# A nanobody against Immunity protein 26

The starting design is a nanobody that lies across a largely helical face of Immunity protein 26, using all three CDR loops and some framework.

Target, possibly one domain of the protein: MHTTNYYNTFIEVSEDCPVFESEIPQQKGDNKSVALLQFEMISHNPYKYTSDEVLFNIYVLRNNLSPNQKEKEKFFSKGQACLRASPLGKRYGWGIHFDENGRMALYNLDSPEYQKLKGDISLTHLKAMRNKRR

Starting nanobody: QVQLQESGGGLVQAGGSLRLSCAASGSTFSNSFAGWYRQAPGKQREFVAISYRGSTGYAGSVKGRFTISRDNAKNTVYLQMNSLEPEDTAVYYCNVLKGLNAYWGQGTQVTVSA

Predicted complex (target, then binder):
Amino acid sequence: MHTTNYYNTFIEVSEDCPVFESEIPQQKGDNKSVALLQFEMISHNPYKYTSDEVLFNIYVLRNNLSPNQKEKEKFFSKGQACLRASPLGKRYGWGIHFDENGRMALYNLDSPEYQKLKGDISLTHLKAMRNKRR
Amino acid sequence: QVQLQESGGGLVQAGGSLRLSCAASGSTFSNSFAGWYRQAPGKQREFVAISYRGSTGYAGSVKGRFTISRDNAKNTVYLQMNSLEPEDTAVYYCNVLKGLNAYWGQGTQVTVSA
């Protein structure tokens, strides 16, 4: 069984993040993007859910599934893209902090709280994936 | 503990309407994924509708006829069912998804007569 969880970790924005302050992902068309759903679930539920929980809930919604044990096993039977790959950190300027239980919250790139977390040497530090190679 | 109670089921003639309600206790529907599912005799439980913060999804067989909604002040999720057909006859269950855990009500019977 695979997991997407991080623990005691701060995912900083990507090296080539194009913004200097965070932006809320915009909806184009009739359906919310995965990035917007991630933003809404995490930002309205700080330190309530792990990455596995957020990604499974979005999978259920977007695929109109019954959230039963078989669907959980199916979803976690393969590697899923982790939140380092999310546009939240890649393009929209959101840092993601995971506590010791893997529960997460978002932090605006230009906030004092972001800088406190970035300087916290007790955390594992990663960057969101680059938008451009190299 | 999350507990869900469905209501509003009953017997209705084809072409009629019903509104199902699902009240929660021990938790709130706000900021949670909530849905409706149904099970006809001898069949597997099937998806009807799901809702999260204004996003909705519907099974193809009910799209345009059924509407999921919620009232966070009453901690209640609704299913408005219009243009009912005999094929809609089933026990209807509401569901809330909290993290990886799904919580289900006991169900309410909907019977649509020709």

Residues are numbered sequentially along each chain, without an antibody scheme. The nanobody's Phe33, Ile50 and Leu97 cover a patch around target Val60 and Leu61, while its Leu100 reaches target Phe56 and Phe76. CDR2 meets target Glu40, Met41 and His44, and the framework rests on the target loop from Asn64 to Pro67.

Nothing here is measured: every structure and every effect on binding is a computational judgment of a predicted interface. Each design alters the nanobody and is compared with the current lead, initially the starting design.

## The flank of CDR2 and the CDR3 loop

Problem: What does G57H do at the edge of CDR2?

Solution: The design scores below the current lead. The nanobody's Gly57 only grazes target Asn64, and histidine leaves no reliable pose. The ring may not fit, but the contacts cannot establish that.

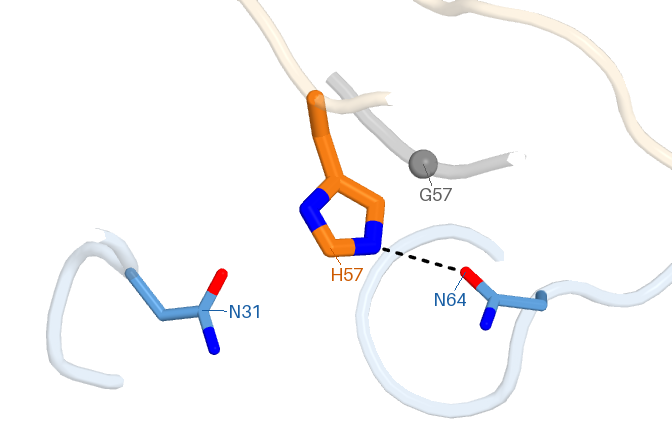
G57H near target Asn31 and Asn64, with old side chains gray, new ones orange and target residues blue. Each close-up shows one of several predicted models, with close polar atoms joined by dashes; the text counts only contacts that most of the models share.

Problem: How does L97H fare in CDR3?

Solution: Predicted affinity is far lower. The nanobody's Leu97 nestles among target Phe56, Asn57, Val60 and Pro67, whereas the histidine design cannot be placed confidently. A polar ring probably suits this mostly hydrophobic site poorly.

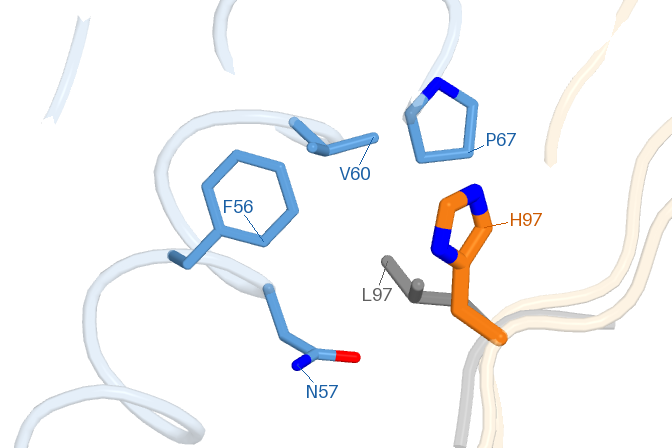
L97H laid onto the earlier pose, with target Phe56, Asn57, Val60 and Pro67.

Problem: What happens with A102P, later in CDR3?

Solution: The prediction is about level, so alanine stays. Both residues lie against target Pro67, which seems to accept either small nonpolar neighbor.

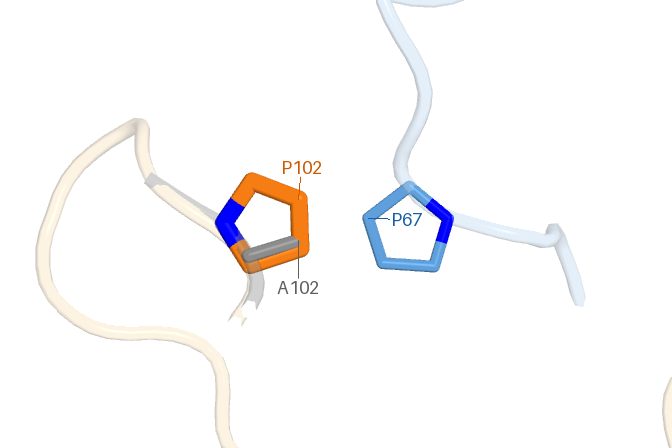
A102P beside target Pro67.

## CDR1 and CDR2 around target His44

Problem: What follows from N31F+Y52R, spanning CDR1 and CDR2?

Solution: The design comes out far behind in the prediction, with no dependable pose. In the current lead, Asn31 brushes target His44 and Asn45, while Tyr52 packs against target Met41 and hydrogen-bonds to its backbone. Replacing that ring with a charge could be costly, but neither substitution is isolated.

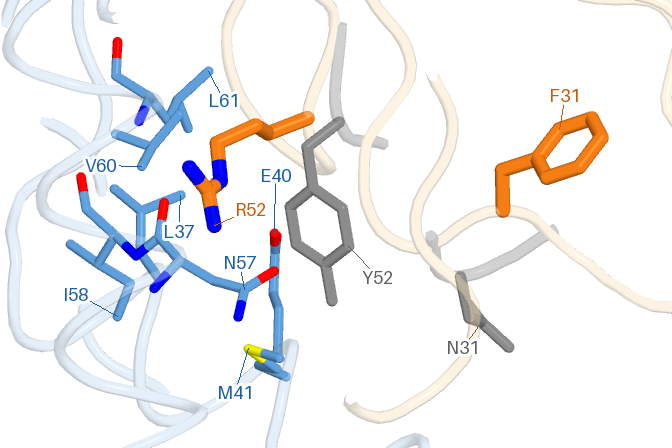
N31F+Y52R laid onto the earlier pose, with target residues including Glu40, Met41 and Leu61.

Problem: How does R53E+G54T perform in CDR2?

Solution: It outperforms the current lead in silico, and both substitutions are carried forward. The nanobody's Glu53 keeps a hydrogen bond to target His44 but trades arginine's salt bridge with target Glu40 for a like-charge encounter. Thr54 hydrogen-bonds to target Lys32, where glycine had no steady contact, and the nanobody's Asn31 gains bonds to target Asn45 and Tyr49. These gains may outweigh the repulsion, though neither substitution can be credited alone.

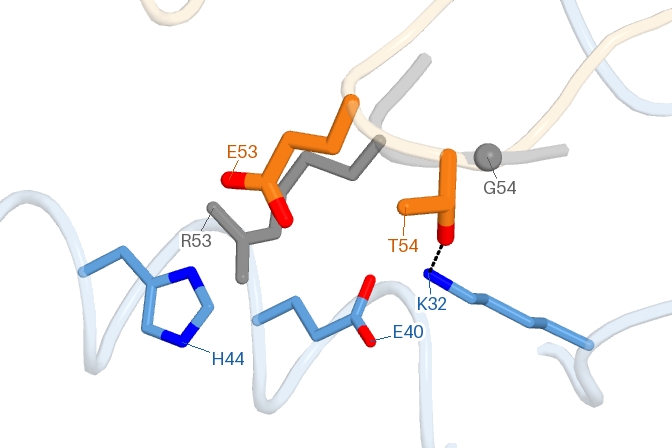
R53E+G54T with target Lys32, Glu40 and His44.

Problem: What does Y52D do in CDR2?

Solution: The design is expected to be a much weaker binder. The nanobody's Tyr52 covers target Met41, and with aspartate the pose becomes uncertain. A short acid likely offers the methionine little surface and may repel target Glu40.

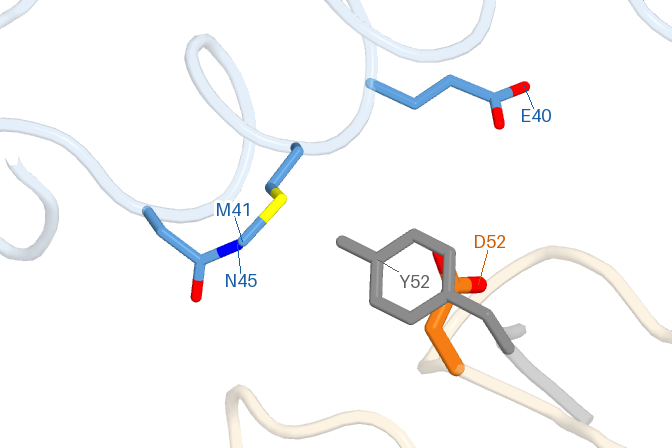
Y52D with target Glu40, Met41 and Asn45.

Problem: How does E53K+G99K fare, with lysines in CDR2 and CDR3?

Solution: It scores far below the current lead and gives no trustworthy pose. Beforehand, the nanobody's Glu53 bonds to target His44, and its Gly99 backbone to target Asn57. Lysine at 53 might be expected to complement target Glu40, but its effect cannot be separated from that at 99.

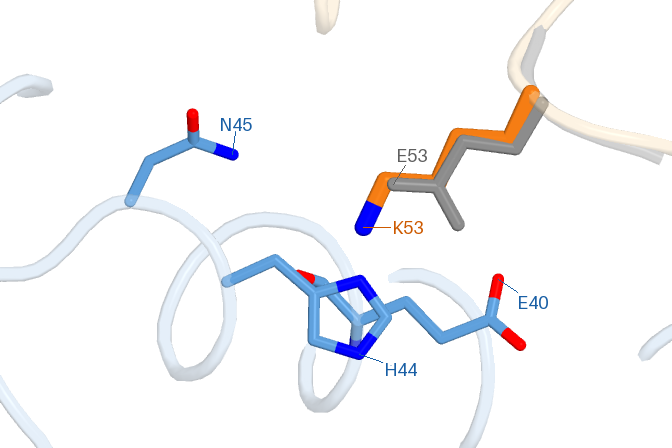
E53K laid onto the earlier pose, with target Glu40, His44 and Asn45.

## The CDR3 tip and CDR1

Problem: What happens with L100F at the tip of CDR3?

Solution: Predicted affinity is much higher, and this design becomes the current lead. Phenylalanine keeps leucine's packing against target Glu53, Phe56, Lys72 and Phe76 and adds Asp52, while its backbone hydrogen bond moves from target Lys72 to Glu53. A broad ring plausibly fills this aromatic pocket better. The nanobody's Asn31 also switches its bonding to target His44.

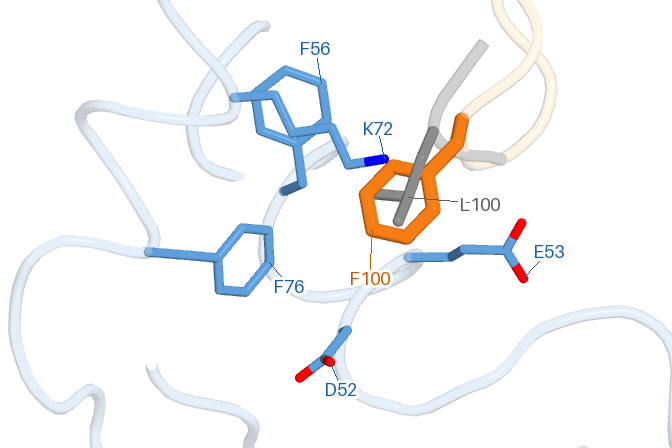
L100F among target Asp52, Glu53, Phe56, Lys72 and Phe76.

Problem: What does S32N do in CDR1?

Solution: The design underperforms in silico. Asparagine hydrogen-bonds to target Tyr49, where serine had no lasting partner. However, the nanobody's Asn31, Glu53 and Lys98 lose contacts with target His44, Glu40 and Tyr49, respectively, so the new bond may come at their expense.

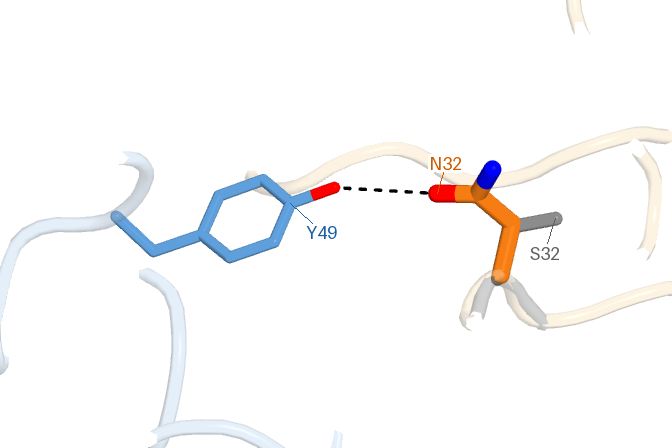
S32N beside target Tyr49.

Problem: How does F100R fare in CDR3?

Solution: It falls far behind in the prediction. The nanobody's Phe100 is well seated, but arginine yields no convincing pose. Although target Asp52 and Glu53 border the pocket, its Phe56 and Phe76 probably favor a nonpolar occupant.

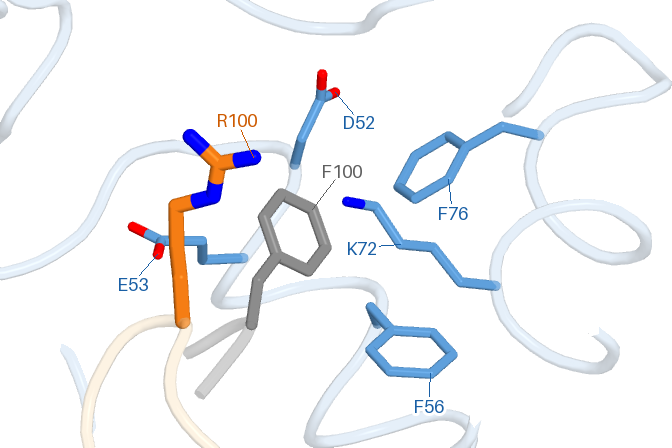
F100R laid onto the earlier pose, with target Asp52, Glu53, Phe56, Lys72 and Phe76.

Problem: What follows from F33L in CDR1?

Solution: The design is expected to be a stronger binder and takes over as the current lead. Leucine retains contact with target Asn57 and Leu61 and exchanges Met41 for Val60. The nanobody's Ile50 also packs against that valine, and its Asn31 gains contacts with target His44 and Asn45. Despite two lost contacts elsewhere, the smaller side chain may let the surfaces settle together.

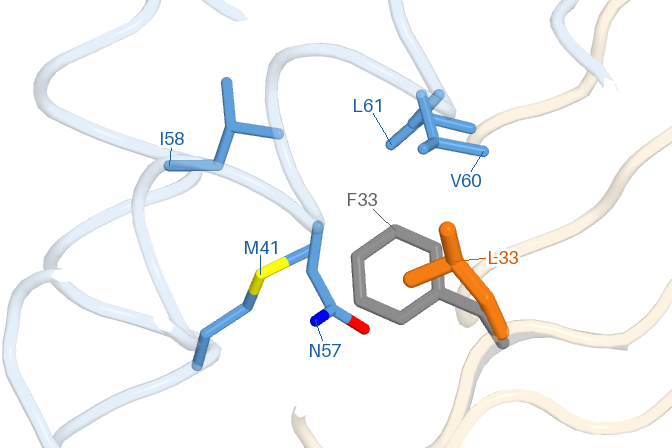
F33L with target Met41, Asn57, Ile58, Val60 and Leu61.

## Across the three loops

Problem: What does S55G do in CDR2?

Solution: Predicted affinity drops sharply. Serine lightly touches target Lys32, Leu37 and Leu61, and glycine only Lys32. The nanobody's Asn31 also shifts from target His44 toward Asn45 and Tyr49. These changes hardly explain so large a drop, though glycine may loosen the loop.

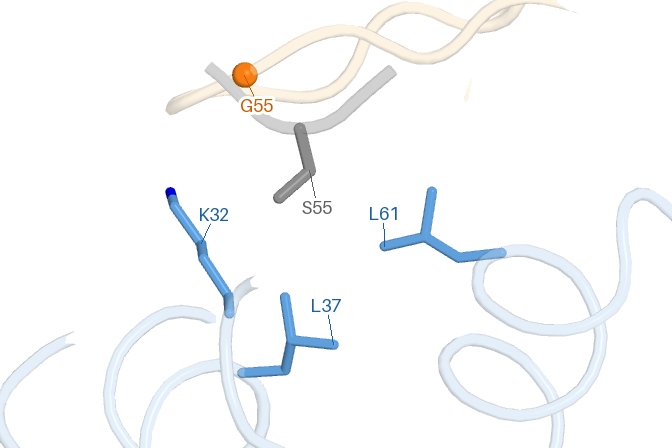
S55G with target Lys32, Leu37 and Leu61.

Problem: How does N31H perform in CDR1?

Solution: It scores about the same, and asparagine is retained. Both residues pack against target His44 and make a backbone hydrogen bond to target Asn45. Histidine bonds to the His44 side chain instead of its backbone, apparently an even exchange.

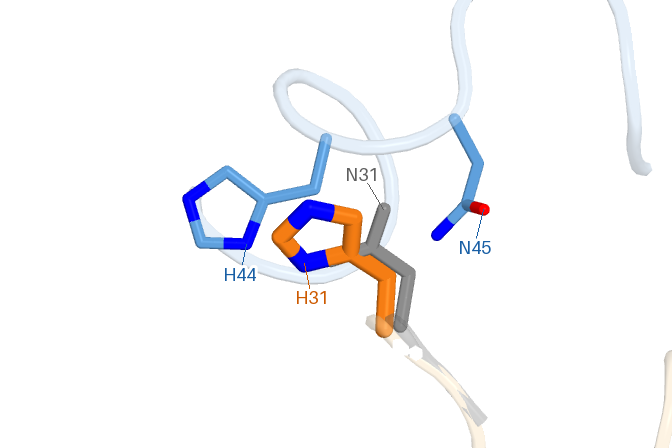
N31H beside target His44 and Asn45.

Problem: What happens with F100M in CDR3?

Solution: The design scores below the current lead. Methionine touches the same target residues as phenylalanine and adds a backbone bond to target Lys72, while the nanobody's Asn31 loses some hold on target His44 and Asn45. A flexible chain may fill the pocket less snugly than a ring.

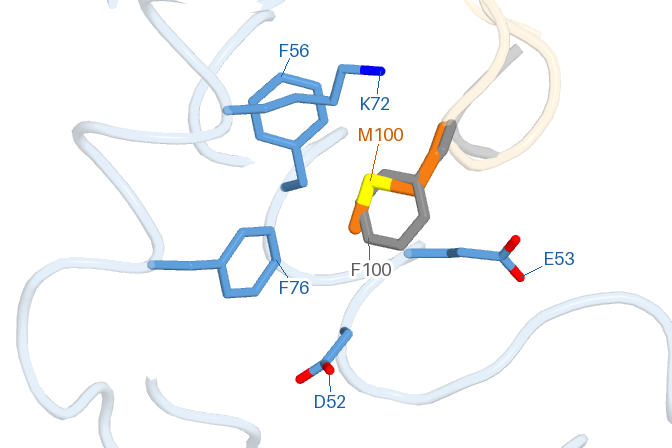
F100M among target Asp52, Glu53, Phe56, Lys72 and Phe76.

Problem: How does G99R fare in CDR3?

Solution: It underperforms badly in silico. Arginine preserves glycine's backbone bond to target Asn57, forms a salt bridge with target Glu53, packs against target Tyr49 and bonds to the backbone of target Lys48. Yet it approaches the like charge of target Arg103, and the nanobody's Asn31 loses target His44. Repulsion or loop strain could outweigh the added contacts.

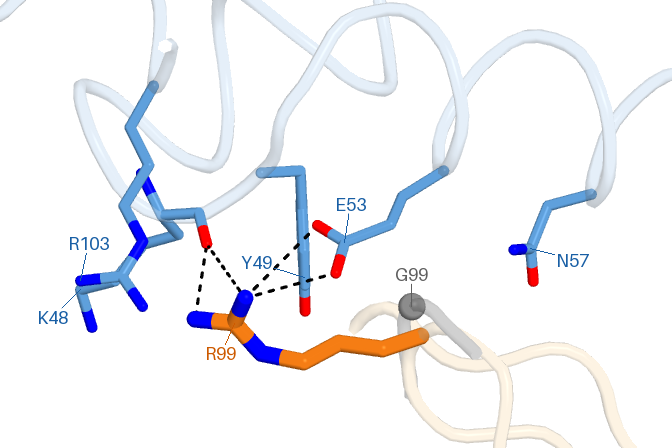
G99R with target Lys48, Tyr49, Glu53, Asn57 and Arg103.

Problem: What does L33W do in CDR1?

Solution: The design comes out far behind in the prediction. Tryptophan gains a hydrogen bond to target Asn57 but gives up target Val60. The nanobody's Ile50 loses that valine too, and its Tyr52 loses target Leu61, suggesting that the bulky ring pries the patch apart.

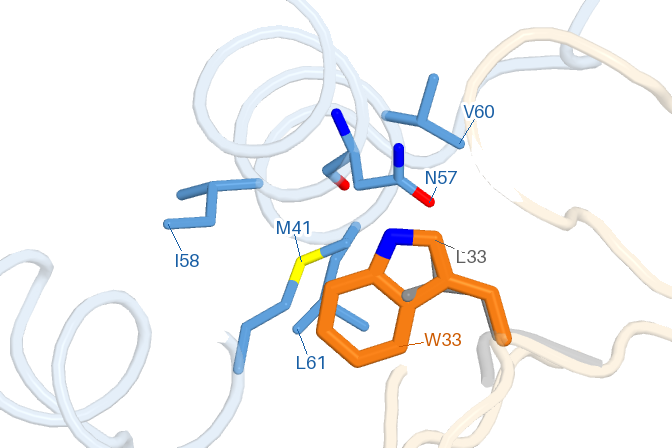
L33W with target Met41, Asn57, Ile58, Val60 and Leu61.

Problem: What follows from S55T+F100L, spanning CDR2 and CDR3?

Solution: Predicted affinity is lower. Threonine improves on serine's faint contacts, bonding to target Lys32 and packing against Leu61. Leucine gains a backbone bond to target Lys72 but loses packing there and at Asp52. The earlier L100F result points to the missing ring, although threonine's own effect is unresolved.

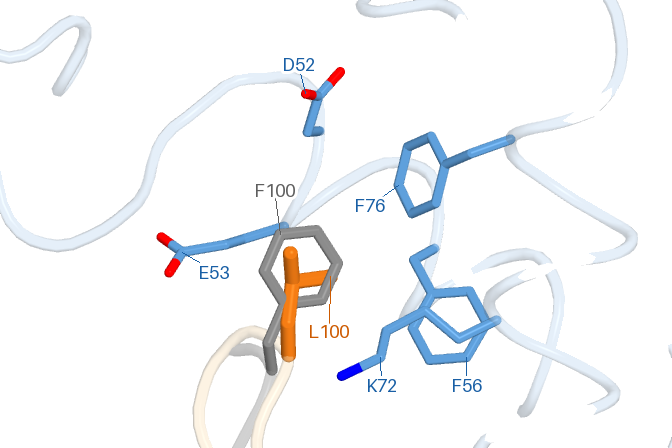
F100L among target Asp52, Glu53, Phe56, Lys72 and Phe76.

Problem: How does Y52F perform in CDR2?

Solution: The two designs are roughly tied in silico, so tyrosine stays. Phenylalanine keeps the packing against target Met41 and Leu61 and adds Glu40, while the nanobody's Leu97 loses target Phe56. The ring seems to matter more than its hydroxyl.

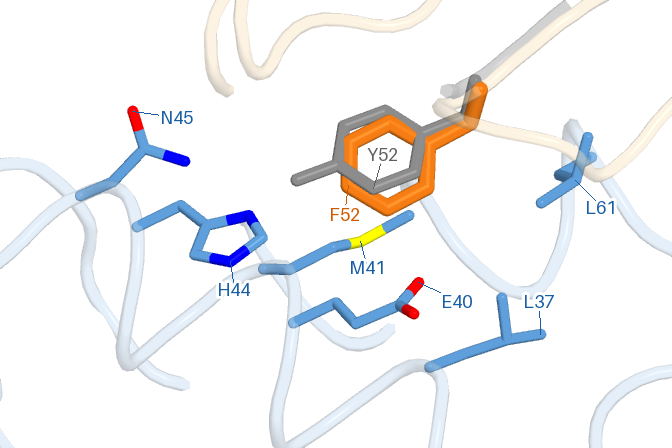
Y52F with target residues including Glu40, Met41 and Leu61.

## What the target wants

The best design carries F33L+R53E+G54T+L100F. It scores far above the starting design, with a confidently predicted interface.

Final nanobody: QVQLQESGGGLVQAGGSLRLSCAASGSTFSNSLAGWYRQAPGKQREFVAISYETSTGYAGSVKGRFTISRDNAKNTVYLQMNSLEPEDTAVYYCNVLKGFNAYWGQGTQVTVSA

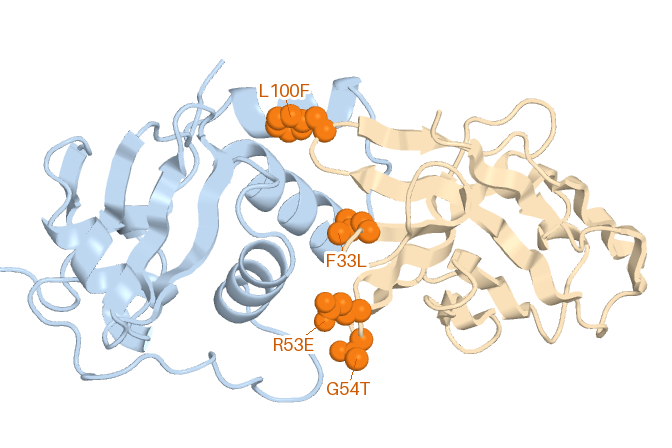
The final complex, with the target pale blue, the nanobody pale orange and the substituted side chains as orange spheres.

The predictions favor a well-fitted hydrophobic center. Nanobody position 100 does best with phenylalanine against target Phe56 and Phe76. Leucines at nanobody positions 33 and 97 suit the patch around target Val60, alongside the nanobody's Ile50, and position 52 takes tyrosine or phenylalanine over target Met41. The framework's Tyr37, Phe47 and Trp104 cover the target's Asn64 to Pro67 loop, though they go untested.

At the rim, the predictions favor polar nanobody residues: asparagine or histidine at 31 against target His44, and Glu53 with Thr54, as a pair, toward target His44 and Lys32. The nanobody's Ser32, Ser55, Gly57 and Gly99 are best left in place on this evidence.

The predictions disfavor charge at nanobody positions 52, 99 and 100, histidine at 97 and tryptophan at 33. An added hydrogen bond or salt bridge is not enough when the surrounding contacts suffer.